# Substitutions in a minibinder against steroid Delta-isomerase

The target is steroid Delta-isomerase from Gammaproteobacteria.

Target sequence: MISAQQIQATMARYVELVDAGDIDGILALYASNATVEDPVGQAPLQGIDAIARFYREGLGAMKVSATQTGPVRATLNGCGAMPFRVDMEWGGQPCSLHVIDVMEFDADGKIRSMKAFWSEVNVTARGAA

Starting binder sequence: MTEAELIEAIEALLADDPTPLFRGVVRDGGRALRKATNPSFRMSILAITYALVKTLDEAARRQ

Here is the predicted structure of the unmutated complex.
């Protein structure tokens, strides 16, 4: 159903929507019954209402930019993995968050599962080192 | 690290002689935490706050 090329395009679009702060655009990519683990290790957010609250709390409260930092790795069975960087300022300190998103897509090409791999060791302070 | 461990680590670094930028980072983290209802977002706030505070503390110790 969804091709590897379509996975690559969708995940690149996701980063563009994060960069734009386009929360409604992001939510439109998700299946209504999707899950999000961000970061991986936390209890999954289940369903579009919980996912919407998560994005609104995060992106609605802070201006960020986002950049895809490498190619999307797409599989023949509807999965993709993508590295990207989120740039932000926290209390006057510029910083970057380095993330790998892993997504599973349903037959309609919607995100059914999103897992964001990052922790405190993937946060870098710009200009402090 | 768990949420409790991150909070403890941040508080330990606060007991040291913090810079104004260090205090700004903690202030923004605290403000975000007071508004956050989602446990994953709370963990994200703490992870970012801790990483920055730790980096700033290490930089200050070198100078």
């Amino acid at each position: 159903m969804i091709s590897a090329q379509q996975i690559q395009a969708t995940m690149a679009r996701y980063v563009e929507l994060v960069d734009a702060g386009d929360i409604d655009g992001i939510l439109a990519l998700y299946a209504s019954n999707a899950t999000v683990e961000d970061p991986v290790g936390q209890a999954p957010l289940q369903g579009i209402d919980a996912i919407a609250r998560f994005y609104r709390e995060g992106l609605g409260a802070m201006k960020v930019s986002a950049t895809q930092t490498g190619p999307v790795r797409a599989t023949l069975n509807g999965c993709g993995a993508m590295p990207f960087r989120v740039d932000m300022e926290w209390g006057g300190q510029p910083c970057s968050l380095h993330v790998i998103d892993v997504m599973e897509f349903d037959a309609d090409g919607k995100i059914r599962s999103m897992k964001a791999f990052w922790s405190e060791v993937n946060v870098t302070a710009r200009g402090a080192a | 690290m768990t949420e409790a461990e991150l909070i403890e680590a941040i508080e330990a670094l606060l007991a040291d002689d913090p810079t104004p930028l260090f205090r700004g980072v903690v202030r923004d983290g605290g403000r975000a935490l007071r508004k956050a209802t989602n446990p994953s977002f709370r963990m994200s706030i703490l992870a970012i706050t801790y990483a920055l505070v730790k980096t700033l503390d290490e930089a200050a110790r070198r100078q």

All structures and binding changes described here are computed predictions, not measurements.

1. The starting binder is the first working design. Its Gly24 and Ala36 graze target Gly91 and Glu57 respectively, and its Ile48 nestles among target Met88, Trp90, Trp118 and Val123. With aspartate in place of Gly24, glycine in place of Ala36 and tyrosine in place of Ile48, would it hold on more firmly? No, less firmly, the model predicts, and the substitutions are dropped. No reliable pose emerges, though tyrosine may be too bulky for that hydrophobic patch.

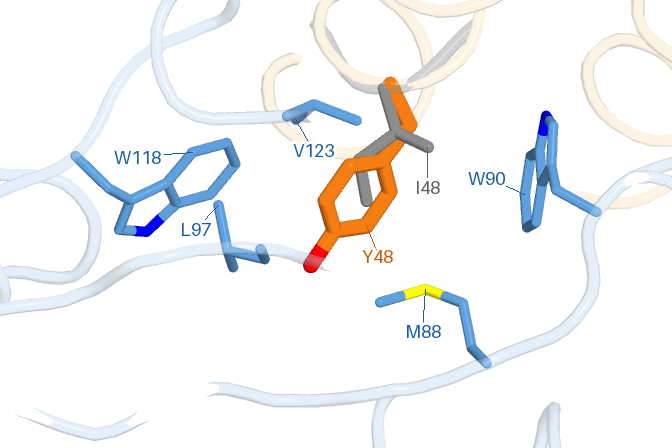
Tyrosine (orange) in place of Ile48 (gray), with target Met88, Trp90, Trp118 and Val123 in blue. In every panel, a dashed line is a polar contact in that particular model; the text goes by what most predictions agree on, which may be fewer bonds.

2. Binder Ala47 rests against target Trp118 and Glu120. True or false: lysine in place of Ala47 would favor binding. False; predicted binding is about the same, so alanine stays. Lysine adds contact with target Pro39 and a salt bridge to Glu120, perhaps offset by the cost of ordering a flexible side chain.

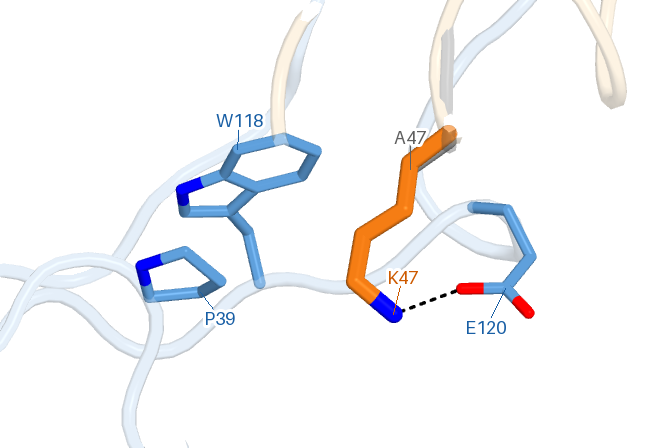
Lysine in place of Ala47, beside target Pro39, Trp118 and Glu120.

3. Binder Ala47 meets target Trp118 and Glu120, while Ala51, a helical turn along the binder, meets target Glu120 and Val123. Is binding worse or better with histidine in place of Ala47 and tryptophan in place of Ala51? Worse, by prediction, and both alanines remain. The pose is uncertain, but large rings could crowd this closely fitted helix face.

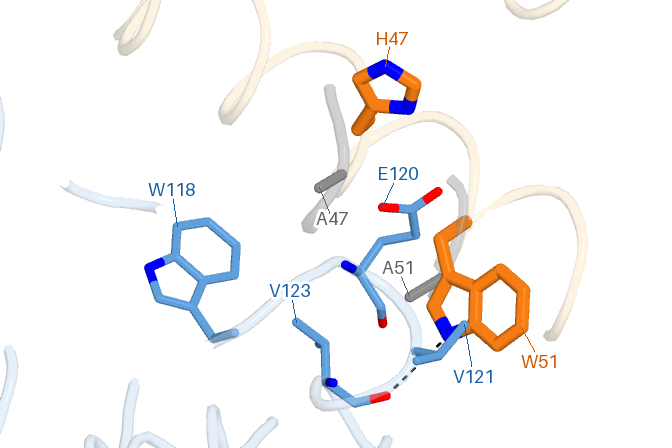
Histidine in place of Ala47 and tryptophan in place of Ala51, near target Trp118, Glu120 and Val123.

4. Thr37, in the binder's loop, hydrogen-bonds to target Glu57, and binder Leu56 skims target Gln93 and Ala128. Could isoleucine in place of Thr37 and serine in place of Leu56 weaken the interaction? Yes, they are expected to, and neither is kept. There is no dependable structure to inspect, but losing threonine's hydroxyl may contribute.

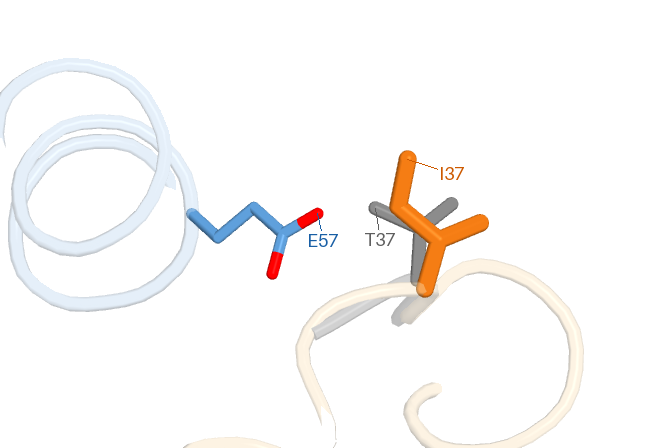
Isoleucine in place of Thr37, beside target Glu57.

5. Binder Asp28 touches target Gly91 and hydrogen-bonds to its backbone. In which direction does glutamate in place of Asp28 shift affinity? Upward; predicted affinity rises, and Glu28 joins the working design. The hydrogen bond goes, but the longer side chain reaches target Trp90. Binder Ala32 now meets that ring too, and binder Val25 meets target Gln93, so broader packing probably explains the gain.

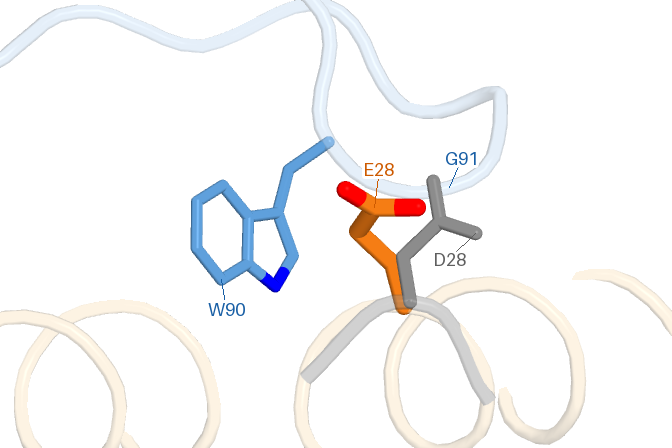
Glutamate in place of Asp28, beside target Trp90 and Gly91.

6. Binder Met1 and Pro39 lightly brush target Glu120 and Gln42 respectively, and binder Ile45 leans on target Trp90. Suppose histidine stands in place of Met1, lysine in place of Pro39 and phenylalanine in place of Ile45. Is this a poorer binder? Yes, a far poorer one in the model, and it is set aside. Crowding at target Trp90 is plausible, though no trustworthy pose confirms it.

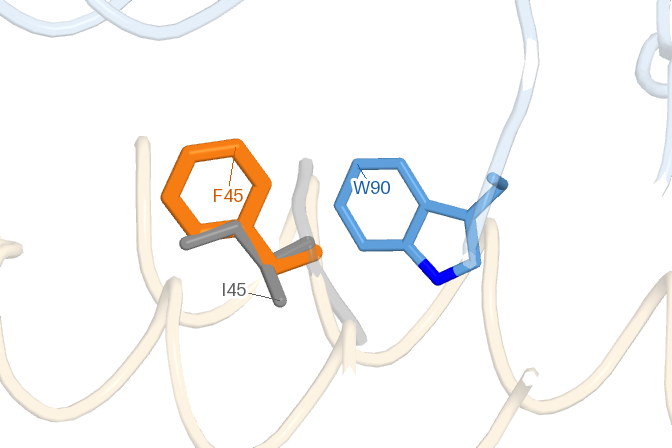
Phenylalanine in place of Ile45, beside target Trp90.

7. Binder Ala32 contacts target Trp90, binder Asn38 grazes target Leu45, Phe54 and Glu57, and binder Phe41 covers target Glu57 and Gly58. With glutamine in place of Ala32 and valine in place of both Asn38 and Phe41, would the binder hold on more firmly? Yes, far more firmly by prediction, and all three carry forward. Val38 settles against target Leu45, Arg53, Phe54 and Glu57, making a backbone hydrogen bond to the last. Val41 meets target Phe54, Gln32 reaches target Ala61, and binder Arg31 hydrogen-bonds to that alanine's backbone. Together they seem to fit this target helix more closely.

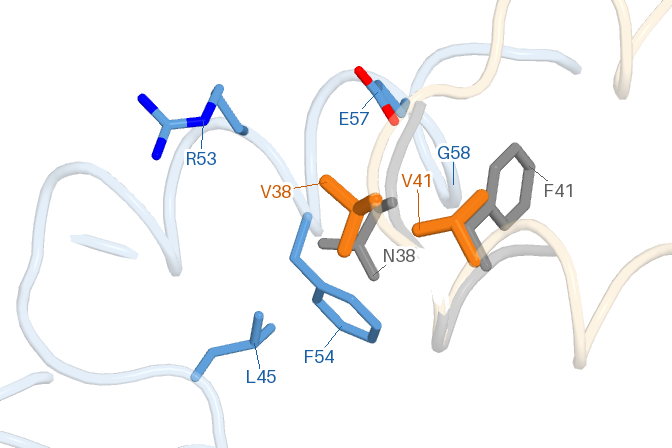
Valine in place of Asn38 and Phe41, near target Leu45, Arg53, Phe54 and Glu57.

8. Binder Val25 lies against target Trp90 and Gln93, binder Glu28 against target Trp90 and Gly91, and binder Thr37 hydrogen-bonds to target Glu57. True or false: leucine in place of Val25, lysine in place of Glu28 and isoleucine in place of Thr37 would favor binding. False; the model strongly disfavors them, and the working design stands. Position 37 loses its side-chain hydrogen bond, position 25 loses a backbone bond to target Trp90, and contact with target Ala61 disappears. Any of these could matter.

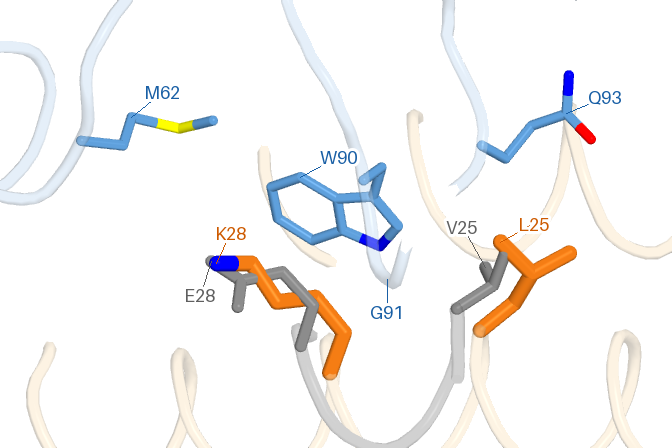
Leucine in place of Val25 and lysine in place of Glu28, near target Trp90, Gly91 and Gln93.

9. Binder Gln32 spans target Ala61 and Trp90. Is binding worse or better with valine in place of Gln32? Worse, as computed, so glutamine stays. Valine touches target Met62 instead, and binder Arg31 loses its bond to target Ala61. A short, branched side chain apparently cannot bridge the same gap.

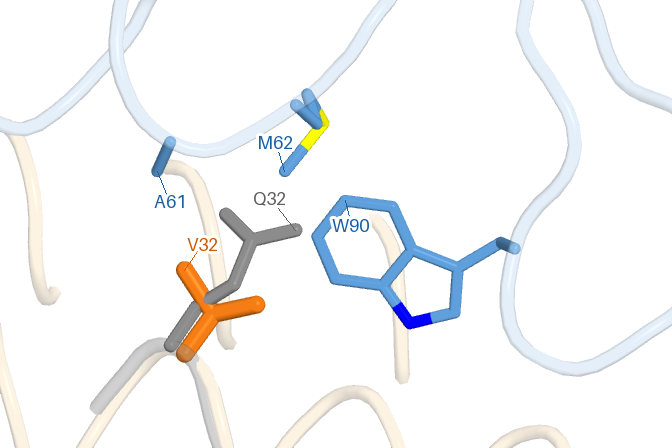
Valine in place of Gln32, near target Ala61, Met62 and Trp90.

10. Binder Leu21 hardly reaches target Gly92 and Gln93, whereas binder Leu52 sits among target Trp90, Gln93, Cys95, Val123 and Ala125. Could phenylalanine in place of both Leu21 and Leu52 weaken the interaction? Yes, a large weakening is predicted, and the leucines remain. Phe21 meets target Gln93, but Phe52 loses target Trp90 and Val123, suggesting that its ring fits poorly.

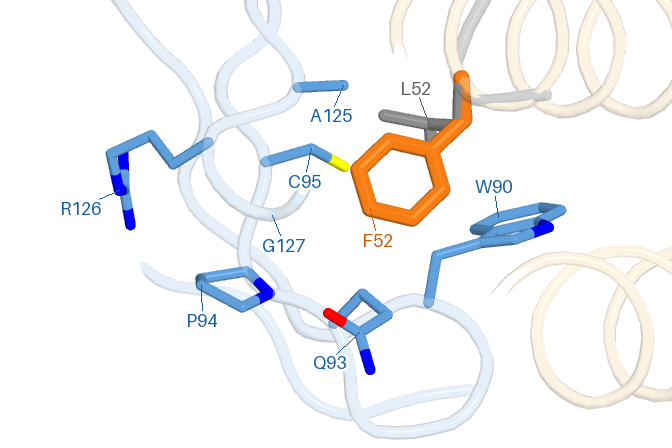
Phenylalanine in place of Leu52, near target Trp90, Gln93, Cys95 and Ala125.

11. Binder Ala36 skims target Glu57, binder Ser44 abuts target Trp118, and binder Arg62 makes no lasting contact. Which way does affinity move with leucine in place of both Ala36 and Ser44, and tyrosine in place of Arg62? Sharply downward in the model, so none is kept. Some contacts appear, but hydrogen bonds from binder Val25 to target Trp90 and from binder Arg31 to target Ala61 vanish. Extra bulk at position 44 may shift the binder.

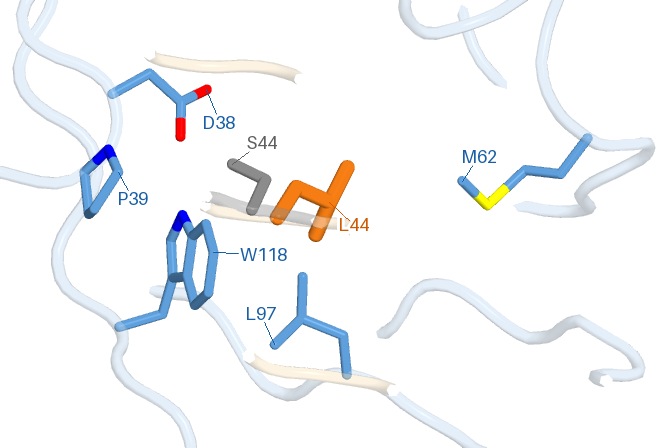
Leucine in place of Ser44, near target Asp38, Pro39, Met62 and Trp118.

12. Binder Lys35 only brushes target Glu57. Suppose asparagine stands in place of Lys35. Does the binder become poorer? No, it is predicted to be about as good, and lysine stays. Asparagine's contact is equally faint, so this position probably contributes little.

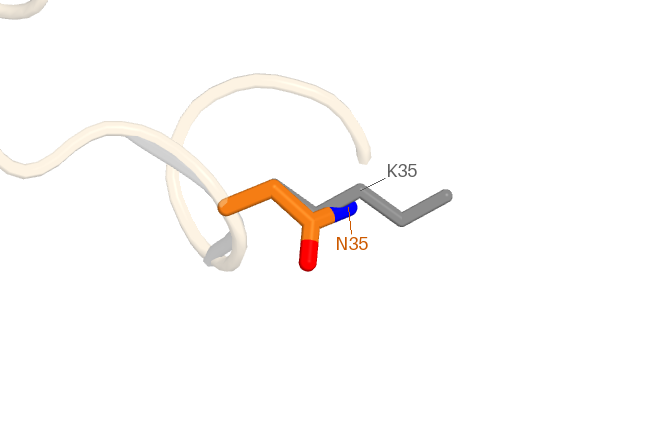
Asparagine in place of Lys35, with no target residue near enough to draw.

13. Binder Phe22 has no consistent target contact, and binder Ala47 touches target Trp118 and Glu120. With glutamine in place of both Phe22 and Ala47, would the binder hold on more firmly? Yes, much more firmly by prediction, and both enter the working design. Gln47 lies along target Ser119 and Glu120 and hydrogen-bonds to the latter's backbone, while binder Lys54 gains a salt bridge to that glutamate. These contacts are a likely cause, though Gln22 may help indirectly.

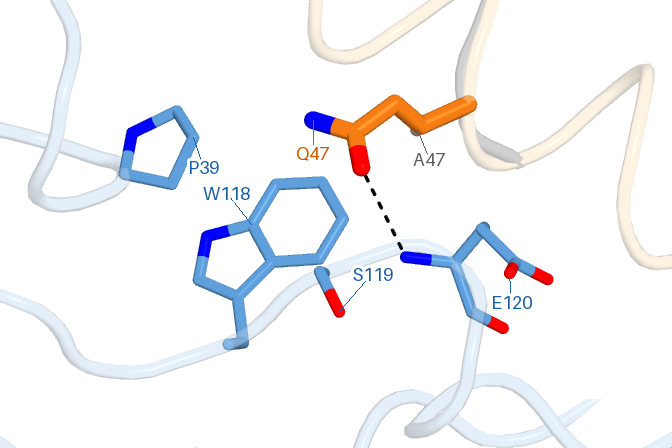
Glutamine in place of Ala47, near target Trp118, Ser119 and Glu120.

14. Binder Val25 contacts target Trp90 and Gln93, binder Thr37 bonds to target Glu57, and binder Leu52 fills the patch around target Trp90 and Val123. True or false: phenylalanine in place of Val25, serine in place of Thr37 and glutamate in place of Leu52 would favor binding. False; computed binding is far worse, and all are dropped. Phe25 and Ser37 preserve their contacts, but Glu52 loses target Trp90, Gln93 and Val123. A charge probably suits this largely nonpolar patch badly.

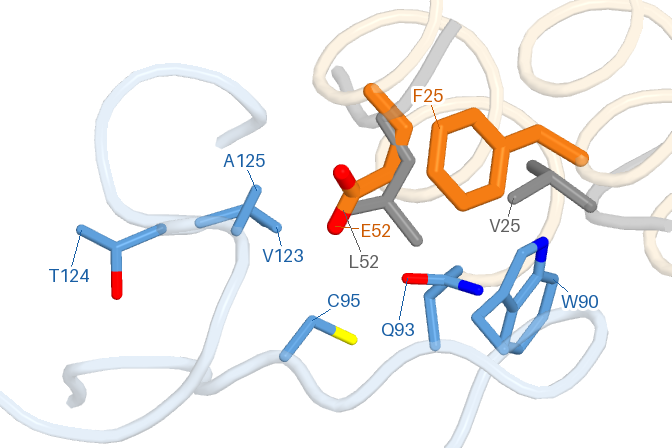
Glutamate in place of Leu52 and phenylalanine in place of Val25, near target Trp90, Gln93, Cys95 and Val123.

15. Binder Thr37 hydrogen-bonds to target Glu57, and binder Gln47 to the backbone of target Glu120. Is binding worse or better with serine in place of Thr37 and methionine in place of Gln47? Neither; the prediction is about level, and the working design stands. Serine's hydroxyl keeps its bond. Methionine's added packing on target Pro39 and Trp118 may compensate for losing glutamine's hydrogen bond and binder Lys54's salt bridge.

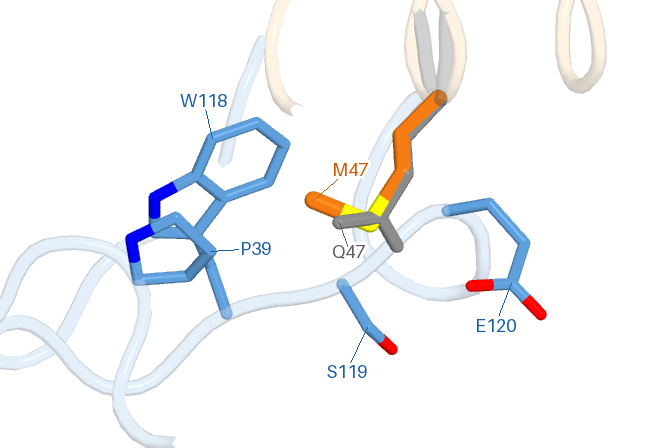
Methionine in place of Gln47, near target Pro39, Trp118, Ser119 and Glu120.

16. Binder Leu52 touches target Trp90, Gln93, Cys95, Val123 and Ala125. Could tryptophan in place of Leu52 weaken the interaction? Yes, severely in the model, so leucine stays. Like phenylalanine, tryptophan loses target Trp90 and Val123, and the binder also lets go of target Ala61. This lone substitution suggests that hydrophobicity is not enough here without a matching shape.

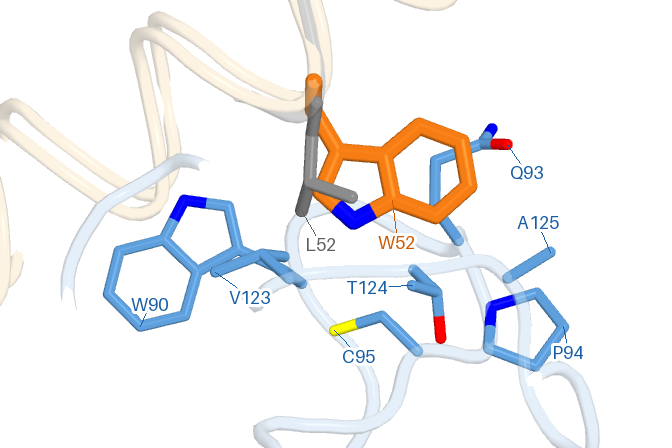
Tryptophan in place of Leu52, near target Trp90, Cys95, Val123 and Ala125.

17. Binder Val38 rests on target Leu45, Arg53 and Glu57, binder Ser44 on target Trp118, and binder Arg62 has no regular target partner. Where does affinity go with tryptophan in place of Val38, phenylalanine in place of Ser44 and methionine in place of Arg62? Predicted affinity falls steeply, and none is retained. Trp38 reaches target Ala50 and Phe44 reaches target Met62 and Trp90, but binder Ser40 leaves target Gln42, and contact with target Ala61 is lost. The rings may lever the binder out of position.

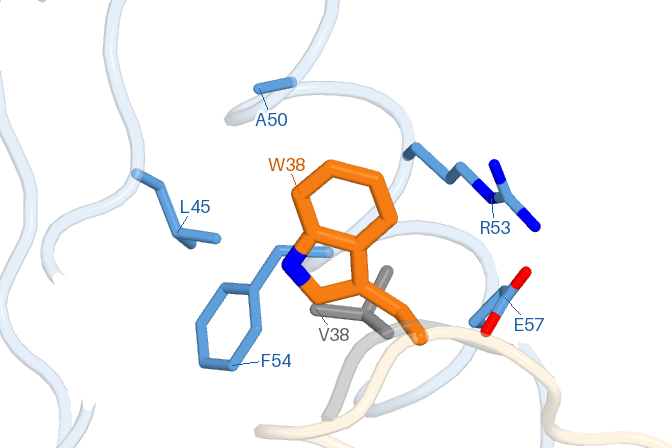
Tryptophan in place of Val38, near target Leu45, Ala50, Arg53 and Glu57.

18. Binder Gly24 just grazes target Gly91. Suppose histidine stands in place of Gly24. Is the binder poorer? No, it is expected to be about as good, and glycine stays. Histidine rests on target Gly91, while binder Leu21 replaces binder Val25 against target Gln93, apparently an even exchange.

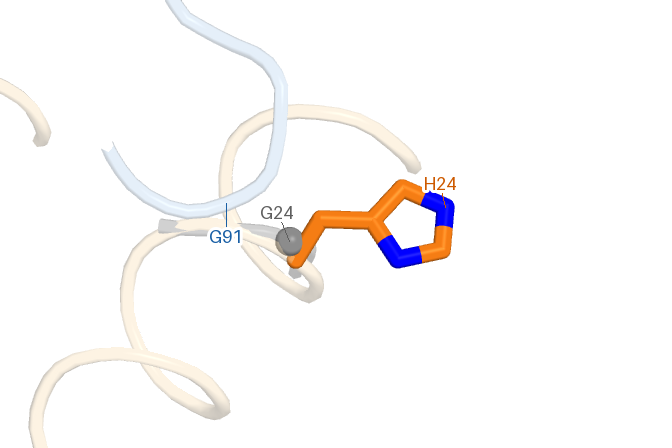
Histidine in place of Gly24, beside target Gly91.

The best design overall is the working design from trial 13, predicted to bind far better than the start. It carries the new residues Gln22, Glu28, Gln32, Val38, Val41 and Gln47.

Final binder sequence: MTEAELIEAIEALLADDPTPLQRGVVREGGRQLRKATVPSVRMSILQITYALVKTLDEAARRQ

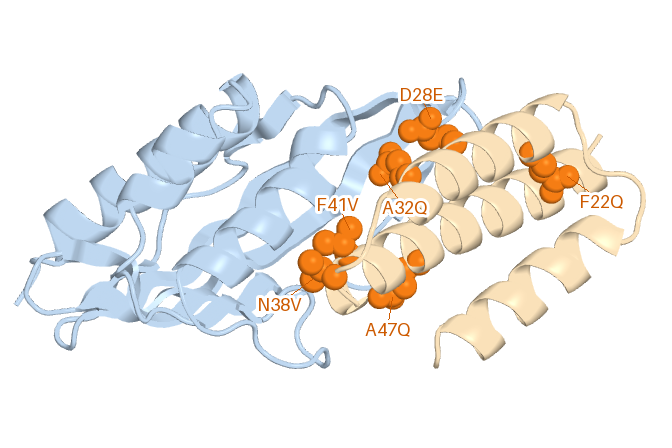
The final complex, with the target pale blue, the binder pale orange and side chains that differ from the start as orange spheres.

The predictions favor a binder that surrounds target Trp90, with Val25 and the longer Glu28 and Gln32 on one binder helix, and aliphatic Ile45, Ile48 and Leu52 plus hydrogen-bonding Thr49 on the next. Near target Glu57, they favor a hydroxyl at binder position 37 and compact nonpolar side chains at 38 and 41. Near target Glu120, they favor glutamine at binder position 47, supported by binder Lys54, although methionine at 47 appears comparable.

They disfavor tryptophan at binder position 52 and valine at 32. Combined substitutions also argue, less certainly, against phenylalanine or glutamate at 52, isoleucine at 37, and added bulk at 38, 44, 45, 48 or 51. Many variants predicted to bind worse lose the bond from binder Arg31 to target Ala61, so a new contact seems worthwhile only if the rest of the interface stays seated.